# Editing a nanobody against a Klebsiella DUF4354 protein

The target is a DUF4354 family protein from Klebsiella quasipneumoniae.

Target sequence: MTYKVTLDNFSDKSIEPGKDNKMCFFLYDKNGKSFMSTGIEMEMLKKYKPIESRTGNVFFSSADPEILNIPFVRLAFGKDCLTK

Starting nanobody, numbered sequentially rather than by an antibody scheme: QVQLQESGGGLVQAGGSLRLSCAASGSTISTYSAGWYRQAPGKEREFVATIQRGGSTIYADSVKGRFTISRDNAKNTVYLQMNSLKPEDTAVYYCAVWDSSYPFILRNYAYWGQGTQVTVSS

Backbone model:
């Protein structure tokens, strides 16, 4: 599944996703079921200037067919993207 | 779930002032960052101002020194004080809130109000 998202950096500083500030996305529902992004367009991972807006694609893949019915998308960083 | 209602828009002469309000219901906004965007006819919605959960504020260059964003957590409300208004400030103004401790908004999935019209006549 591919989601087109628009992301704004609303800080007064440049922000670069990276090793210590990993960017990821989740599909989620009201019951807590979630799926983490399996891919993010490279342009979305480049440094953001202050107030910069960027649009790009985020990819999700799962063997669970319920992924087709999950209505919400959220952004996460850092420890919220760790697998353990 | 959060619902937002803007108010305080209207018609004003250039050089005048308006104060927009964004009242939140369904959840307290003290844990949210908030912002104002605007959209003029035929243009894309553009960033105006944000206030982070910790109180830090950021403004678009076109409004710096004229507009002030603030919040009153007791009233569950975000404000935009607009001074020295110009005709180019004419737009529908939208408030948004998002639940993030990070300085990013996922615009498509933030909570948005319905908008309030601001018209500045010369």
């Amino acid at each position: 599944m591919t989601y087109k998202v628009t992301l704004d950096n609303f800080s007064d500083k440049s922000i670069e996703p990276g090793k210590d500030n990993k960017m990821c996305f989740f599909l989620y529902d009201k019951n807590g079921k979630s799926f983490m992004s399996t891919g993010i367009e490279m342009e979305m991972l480049k440094k953001y200037k202050p107030i910069e807006s960027r649009t790009g694609n985020v990819f999700f893949s799962s063997a669970d067919p319920e992924i087709l019915n999950i209505p919400f998308v959220r952004l996460a960083f850092g420890k919220d993207c760790l697998t353990k | 779930q959060v619902q937002l209602q803007e108010s305080g828009g209207g018609l004003v002469q250039a050089g005048g002032s308006l104060r927009l309000s964004c009242a939140a219901s369904g959840s307290t906004i003290s844990t949210y960052s908030a912002g104002w965007y605007r959209q003029a006819p035929g243009k894309e919605r553009e960033f105006v101002a944000t206030i982070q959960r910790g109180g830090s504020t950021i403004y678009a260059d076109s409004v710096k020194g004229r507009f002030t964003i603030s919040r009153d957590n007791a009233k569950n409300t975000v404000y935009l004080q607009m001074n020295s208004l110009k005709p180019e400030d004419t737009a529908v103004y939208y408030c948004a809130v998002w639940d993030s401790s990070y300085p990013f908004i996922l615009r498509n999935y933030a909570y948005w109000g319905q908008g309030t019209q601001v018209t500045v006549s010369s």

Every structure and effect described here comes from computational prediction, not from measurement.

## F104W and R107S

Q: Do F104W and R107S, both in the binder's CDR3 loop, weaken or strengthen predicted binding?

A: They weaken it, so the starting design remains the current lead. Binder F104 nestles among target residues including L7, I15, Y48, L75 and F77. Binder R107 forms a salt bridge with target D8 and hydrogen bonds with target S53 and the T6 backbone. The mutant cannot be placed reliably, so crowding by tryptophan and loss of charge are only possible explanations.

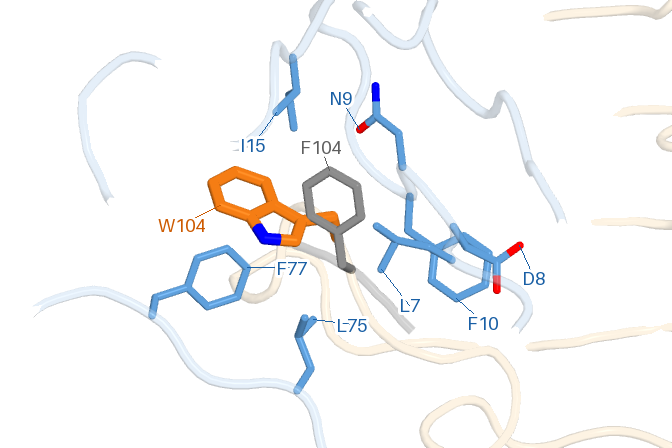
F104W near target L7, I15, L75 and F77, with the old side chain gray, the new one orange and target residues blue. Each close-up shows one of several predicted models, with close polar atoms joined by dashes; only those that persist from model to model count as bonds in the text.

## I105R and R107N

Q: Would I105R with R107N help or hurt the modelled interaction?

A: Hurt. In CDR3, I105 pairs its backbone with that of target D8 and rests against target F10. No dependable bound arrangement emerges for the mutant. Moving the arginine to 105 apparently cannot make up for removing it from 107, and it puts a charge where a hydrophobic contact was.

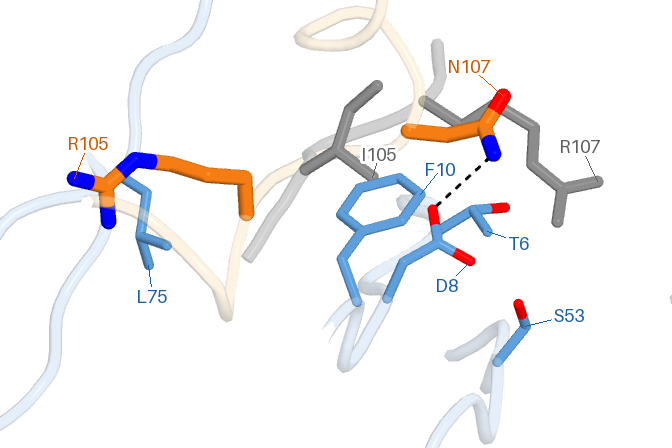
I105R and R107N beside target T6, D8, F10 and S53.

## I105R and R107F

Q: Does I105R with R107F impair predicted binding?

A: Yes, it is impaired, and the mutant's position on the target is uncertain. Phenylalanine offers bulk, but no charge for target D8 and no side-chain hydrogen bond for target S53. Since I105R is present again, either edit could be responsible.

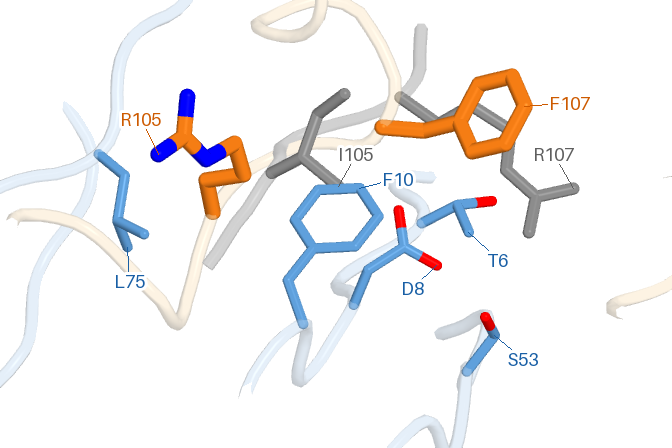
I105R and R107F with target T6, D8, F10 and S53.

## Y102L and P103F

Q: True or false: Y102L with P103F would cost the binder some predicted binding.

A: False; it is retained, though neither CDR3 edit is kept. Binder L102 gives up tyrosine's packing and hydrogen bond with target F77. Binder F103, like proline, bonds backbone to backbone with target F10 and touches target S11 and I15. A main-chain bond can survive a very different side chain, which may explain the tolerance.

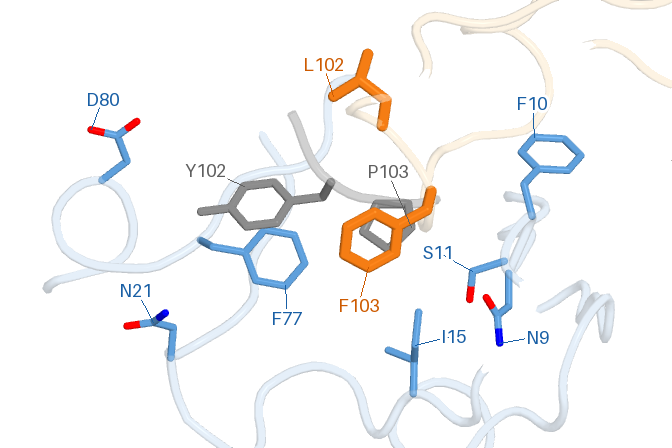
Y102L and P103F near target F10, S11, I15 and F77.

## I105L and N108H

Q: Is the I105L, N108H mutant expected to bind more tightly than the current lead?

A: No, binding is essentially unchanged in the prediction, and the lead stays. Binder L105 preserves the backbone bond to target D8 and the contact with target F10. Further along CDR3, H108 only grazes the target, losing asparagine's hydrogen bond to the target T6 backbone. That bond seems dispensable.

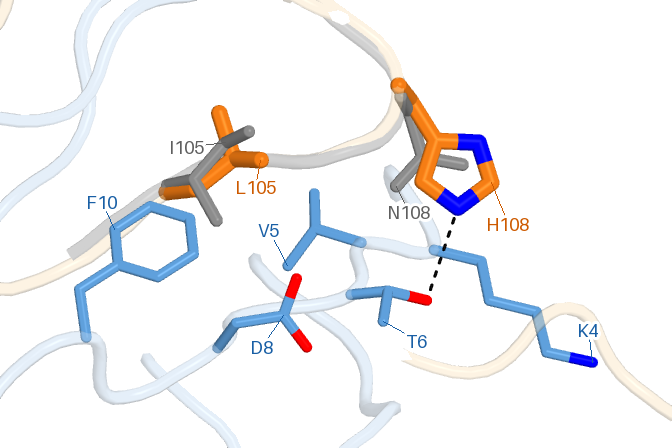
I105L and N108H alongside target V5, T6, D8 and F10.

## F104D and Y109H

Q: Do F104D and Y109H weaken or strengthen computed binding?

A: They weaken it, leaving no trustworthy picture of the complex. Binder F104 occupies a largely hydrophobic patch, while Y109, also in CDR3, leans on target V73. Burying aspartate beside target L7, I15 and L75 would strip water from a charge, a plausible cost, although Y109H may contribute.

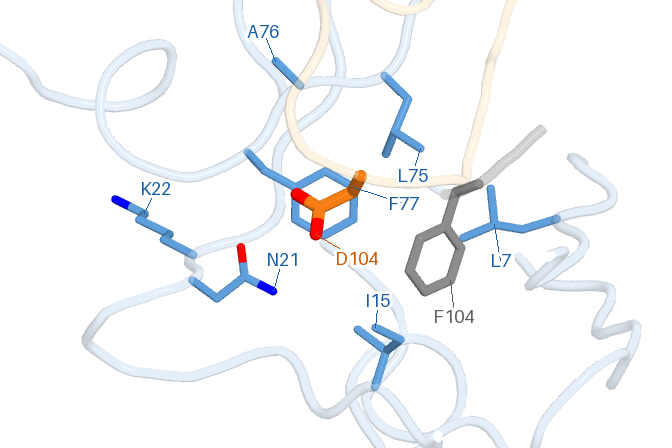
F104D, overlaid on the earlier design's pose, near target L7, I15, L75 and F77.

## L106V and Y109N

Q: Would L106V with Y109N help or hurt the predicted interaction?

A: Help, and this mutant becomes the current lead. In CDR3, L106 reaches target V5, L7, F25, V73, R74 and L75; valine keeps only L7, F25 and R74. Binder N109 merely brushes target V73 and its surroundings, and binder Y37 and N108 lose hydrogen bonds. These thinner contacts do not explain the gain. Perhaps valine, which favors an extended backbone, suits a segment running alongside a target strand.

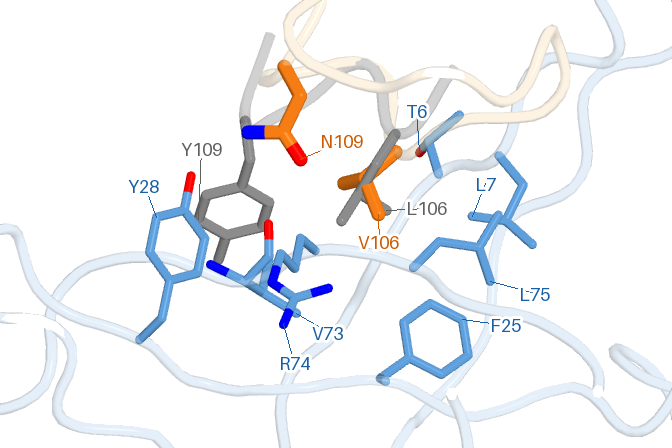
L106V and Y109N among target L7, F25, V73, R74 and L75.

## Y102H and R107Y

Q: Do Y102H and R107Y impair modelled binding?

A: Yes, severely. In the current lead, Y102 lies against target A76 and F77 and hydrogen-bonds to target D80 and the F77 backbone, while binder R107 still pairs with target D8. The mutant has no credible placement. Since Y102L was tolerated earlier, suspicion falls mainly on replacing arginine with uncharged tyrosine.

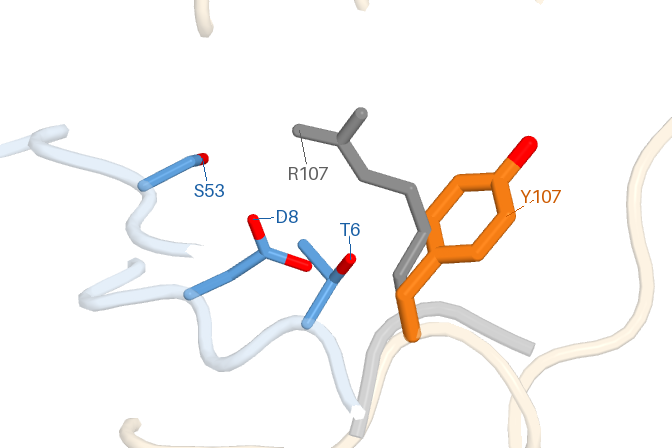
R107Y beside target T6, D8 and S53.

## I105L and R107T

Q: True or false: I105L with R107T would cost some predicted binding.

A: True, and how the mutant sits is unclear. I105L was accommodated alongside N108H, which points toward R107T. Threonine can form hydrogen bonds, but it is short and neutral and cannot reproduce the salt bridge to target D8.

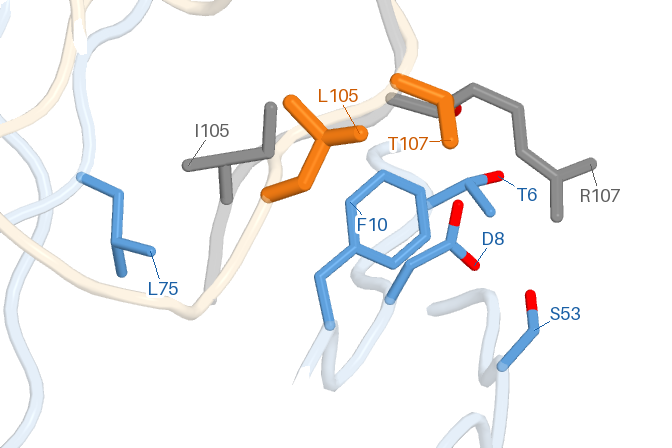
I105L and R107T near target T6, D8, F10 and S53.

## W98Y and F104L

Q: Is the W98Y, F104L mutant predicted to bind more tightly than the current lead?

A: No, it is about level, and the edits are not carried forward. Near the start of CDR3, Y98 meets target F10 as tryptophan does. Binder L104 still reaches target L7, I15, Y48, L75 and F77. This patch appears to accept a hydrophobic side chain without requiring an aromatic ring.

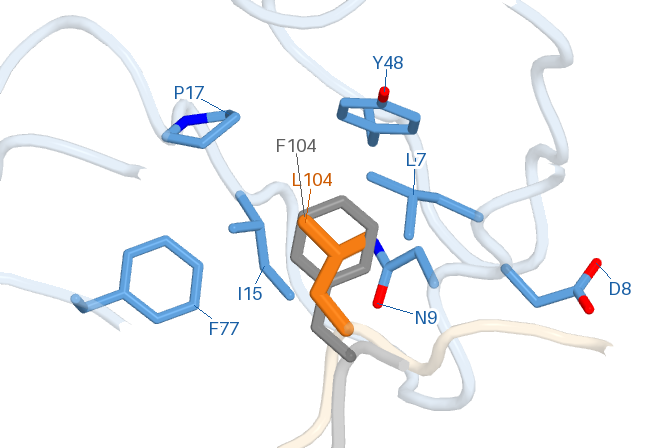
F104L among target L7, I15, Y48 and F77.

## W98F and N108Y

Q: Do W98F and N108Y weaken or strengthen expected binding?

A: They weaken it. Binder W98 contacts target F10, whereas binder N108 now only skims target V73. Without a reliable mutant structure, the contacts cannot settle the cause. Tyrosine was tolerated at 98, so the bulky ring at 108 is a reasonable suspect, though the smaller histidine was accepted there in the starting design.

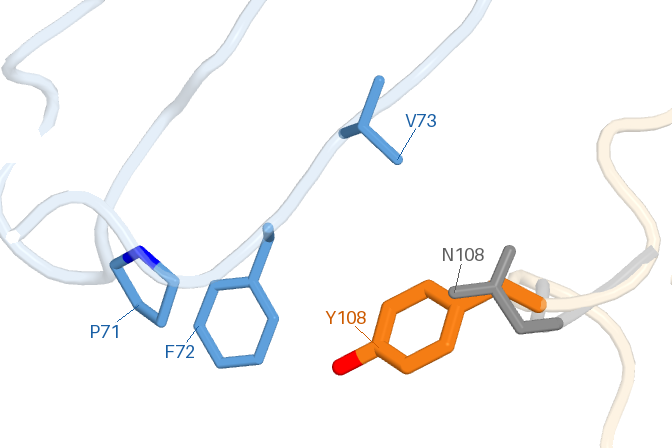
N108Y near target P71, F72 and V73.

## T50A and R107L

Q: Would T50A with R107L help or hurt the computed interaction?

A: Hurt, with no well-defined complex resulting. Binder T50, in CDR2, hardly reaches target F10, so it has little direct contact to lose. Leucine at 107 mimics arginine's hydrocarbon stem but lacks the charged tip that suits target D8, making it the likelier cause.

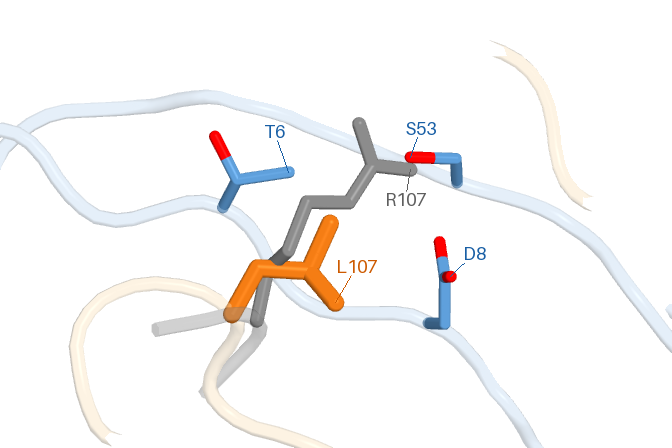
R107L with target T6, D8 and S53.

## I105M and R107K

Q: Do I105M and R107K impair predicted binding?

A: Yes, they do, and the mutant's binding geometry is unresolved. Lysine keeps the positive charge, but arginine's flat, branched tip may be better at engaging target D8 and S53 together. Alternatively, flexible methionine may sit less well than isoleucine against target F10.

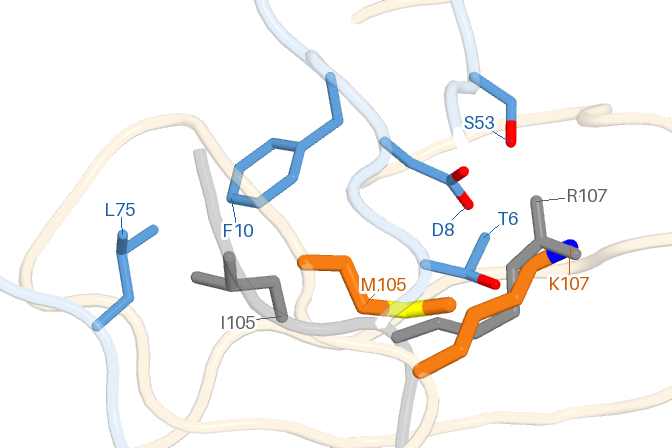
I105M and R107K beside target T6, D8, F10 and S53.

## I105V and N108A

Q: True or false: I105V with N108A would cost some modelled binding.

A: False; the predicted gain is large, and this becomes the current lead. Binder V105 keeps the backbone bond to target D8 and the contact with target F10, while binder A108 makes no lasting contact. Binder A96 now reaches target F10, and binder F104 adds target P17, although binder Y102 loses its hydrogen bonds. Smaller side chains may let CDR3 settle more comfortably, but neither edit can be credited alone.

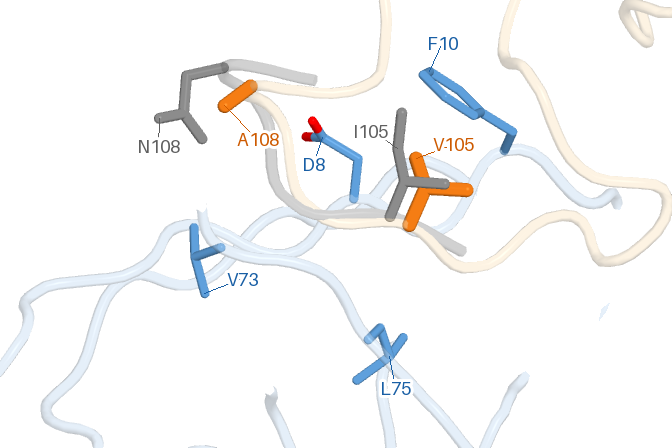
I105V and N108A with target D8, F10, V73 and L75.

## Q52N and G54E

Q: Is the Q52N, G54E mutant expected to bind more tightly than the current lead?

A: Yes, and it takes over as the current lead. Neither CDR2 position touches the target consistently, before or after, so contacts do not explain the improvement. An indirect effect on loop shape or overall charge is possible.

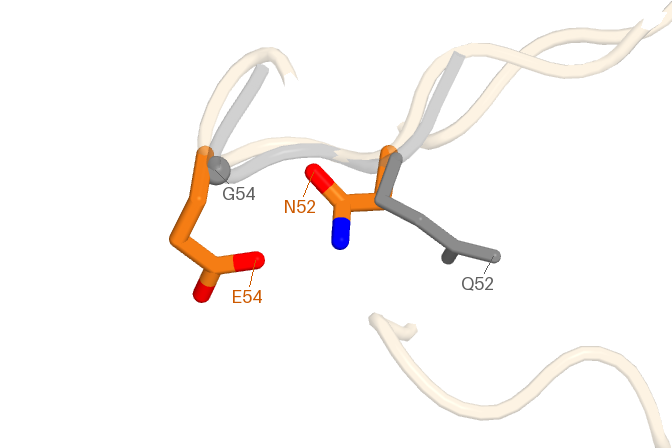
Q52N and G54E, with no target residue close enough to draw.

## Y102R and R107S

Q: Do Y102R and R107S weaken or strengthen predicted binding?

A: They weaken it. Binder R102 preserves tyrosine's contact with target F77, and binder S107 keeps its packing and backbone bond with target T6. However, the salt bridge to target D8 becomes an ordinary hydrogen bond, and the bond to target S53 disappears. This suggests that arginine's side chain at 107 matters even when backbone pairing survives.

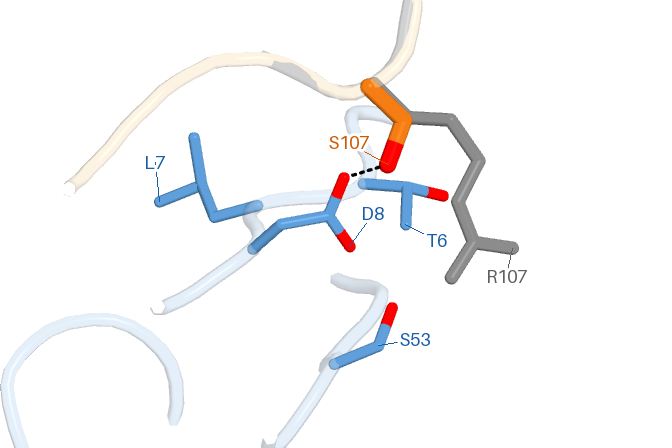
R107S alongside target T6, L7, D8 and S53.

## F104H and V105N

Q: Would F104H with V105N help or hurt the modelled interaction?

A: Hurt, and badly. In the current lead, F104 lies among target L7, I15, P17 and L75, and binder V105 meets target F10. The mutant finds no convincing fit, plausibly because both edits present polar groups to hydrophobic surfaces.

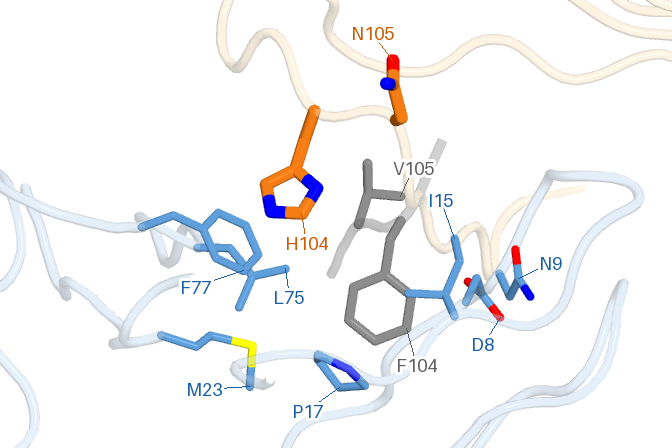
F104H and V105N, overlaid on the earlier design's pose, near target D8, I15, P17 and L75.

## T50S and V106L

Q: Do T50S and V106L impair computed binding?

A: Yes, greatly. Binder S50 loses threonine's faint touch on target F10. Restoring leucine at 106 adds target V5 and V73 but drops target L75. In the binder's framework, Y37 loses target I51 and its bond to the target F10 backbone, and F47 loses target S11. The longer side chain may shift the whole binder. That fits the earlier gain with L106V, although neither mutant isolates this position.

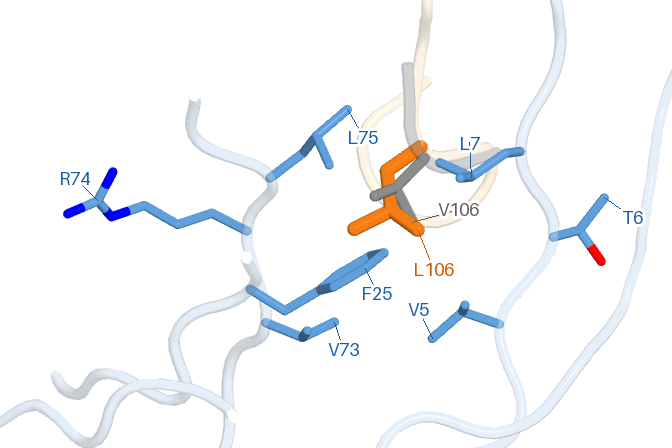
V106L among target V5, L7, F25, V73, R74 and L75.

## I58V and Y102V

Q: True or false: I58V with Y102V would cost some predicted binding.

A: False; it holds steady, and the current lead stands. At CDR2 position 58, either residue only grazes target D12. Binder V102 lets go of target F77, while binder V106 picks up target V5. As with Y102L, the tyrosine seems replaceable.

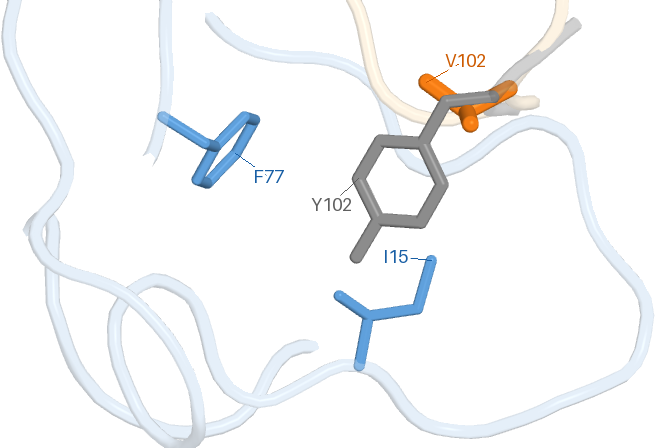
Y102V near target I15 and F77.

## The final design and what the target favors

The best design overall carries Q52N, G54E, I105V, L106V, N108A and Y109N. It is predicted to bind far better than the start, with a confidently modelled interface.

Final sequence: QVQLQESGGGLVQAGGSLRLSCAASGSTISTYSAGWYRQAPGKEREFVATINREGSTIYADSVKGRFTISRDNAKNTVYLQMNSLKPEDTAVYYCAVWDSSYPFVVRANAYWGQGTQVTVSS

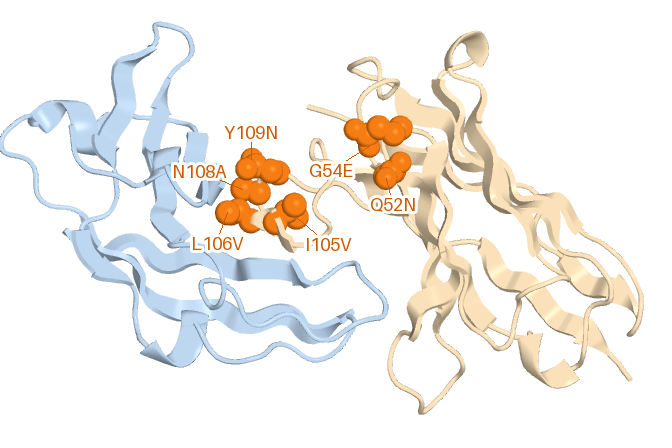
The final complex, with the target pale blue, the binder pale orange and side chains that differ from the start as orange spheres.

The predictions favor a CDR3 that runs along the target's backbone, with binder positions 103, 105 and 107 bonded to target F10, D8 and T6 respectively. At 107 they favor arginine, which also engages target D8 and S53. Every mutant replacing it fares worse, even with lysine, though each carries a second edit.

They also favor hydrophobic side chains of suitable size: phenylalanine or leucine at 104, and valine at 105 and 106. The valines arrive together with A108 and N109, so the credit is shared; in the final complex, binder N109 hydrogen-bonds to the target V73 backbone. Target F10 is surrounded by mostly nonpolar binder residues, including Y37, A96, W98, V105, A110 and W112. Binder positions 58, 102 and 103 appear more forgiving.

The predictions argue against removing R107, placing charged or polar residues at 104 or 105, and probably against adding bulk with tryptophan at 104, leucine at 106 or tyrosine at 108. On this target, a smaller side chain with fewer contacts can be part of the better predicted binder.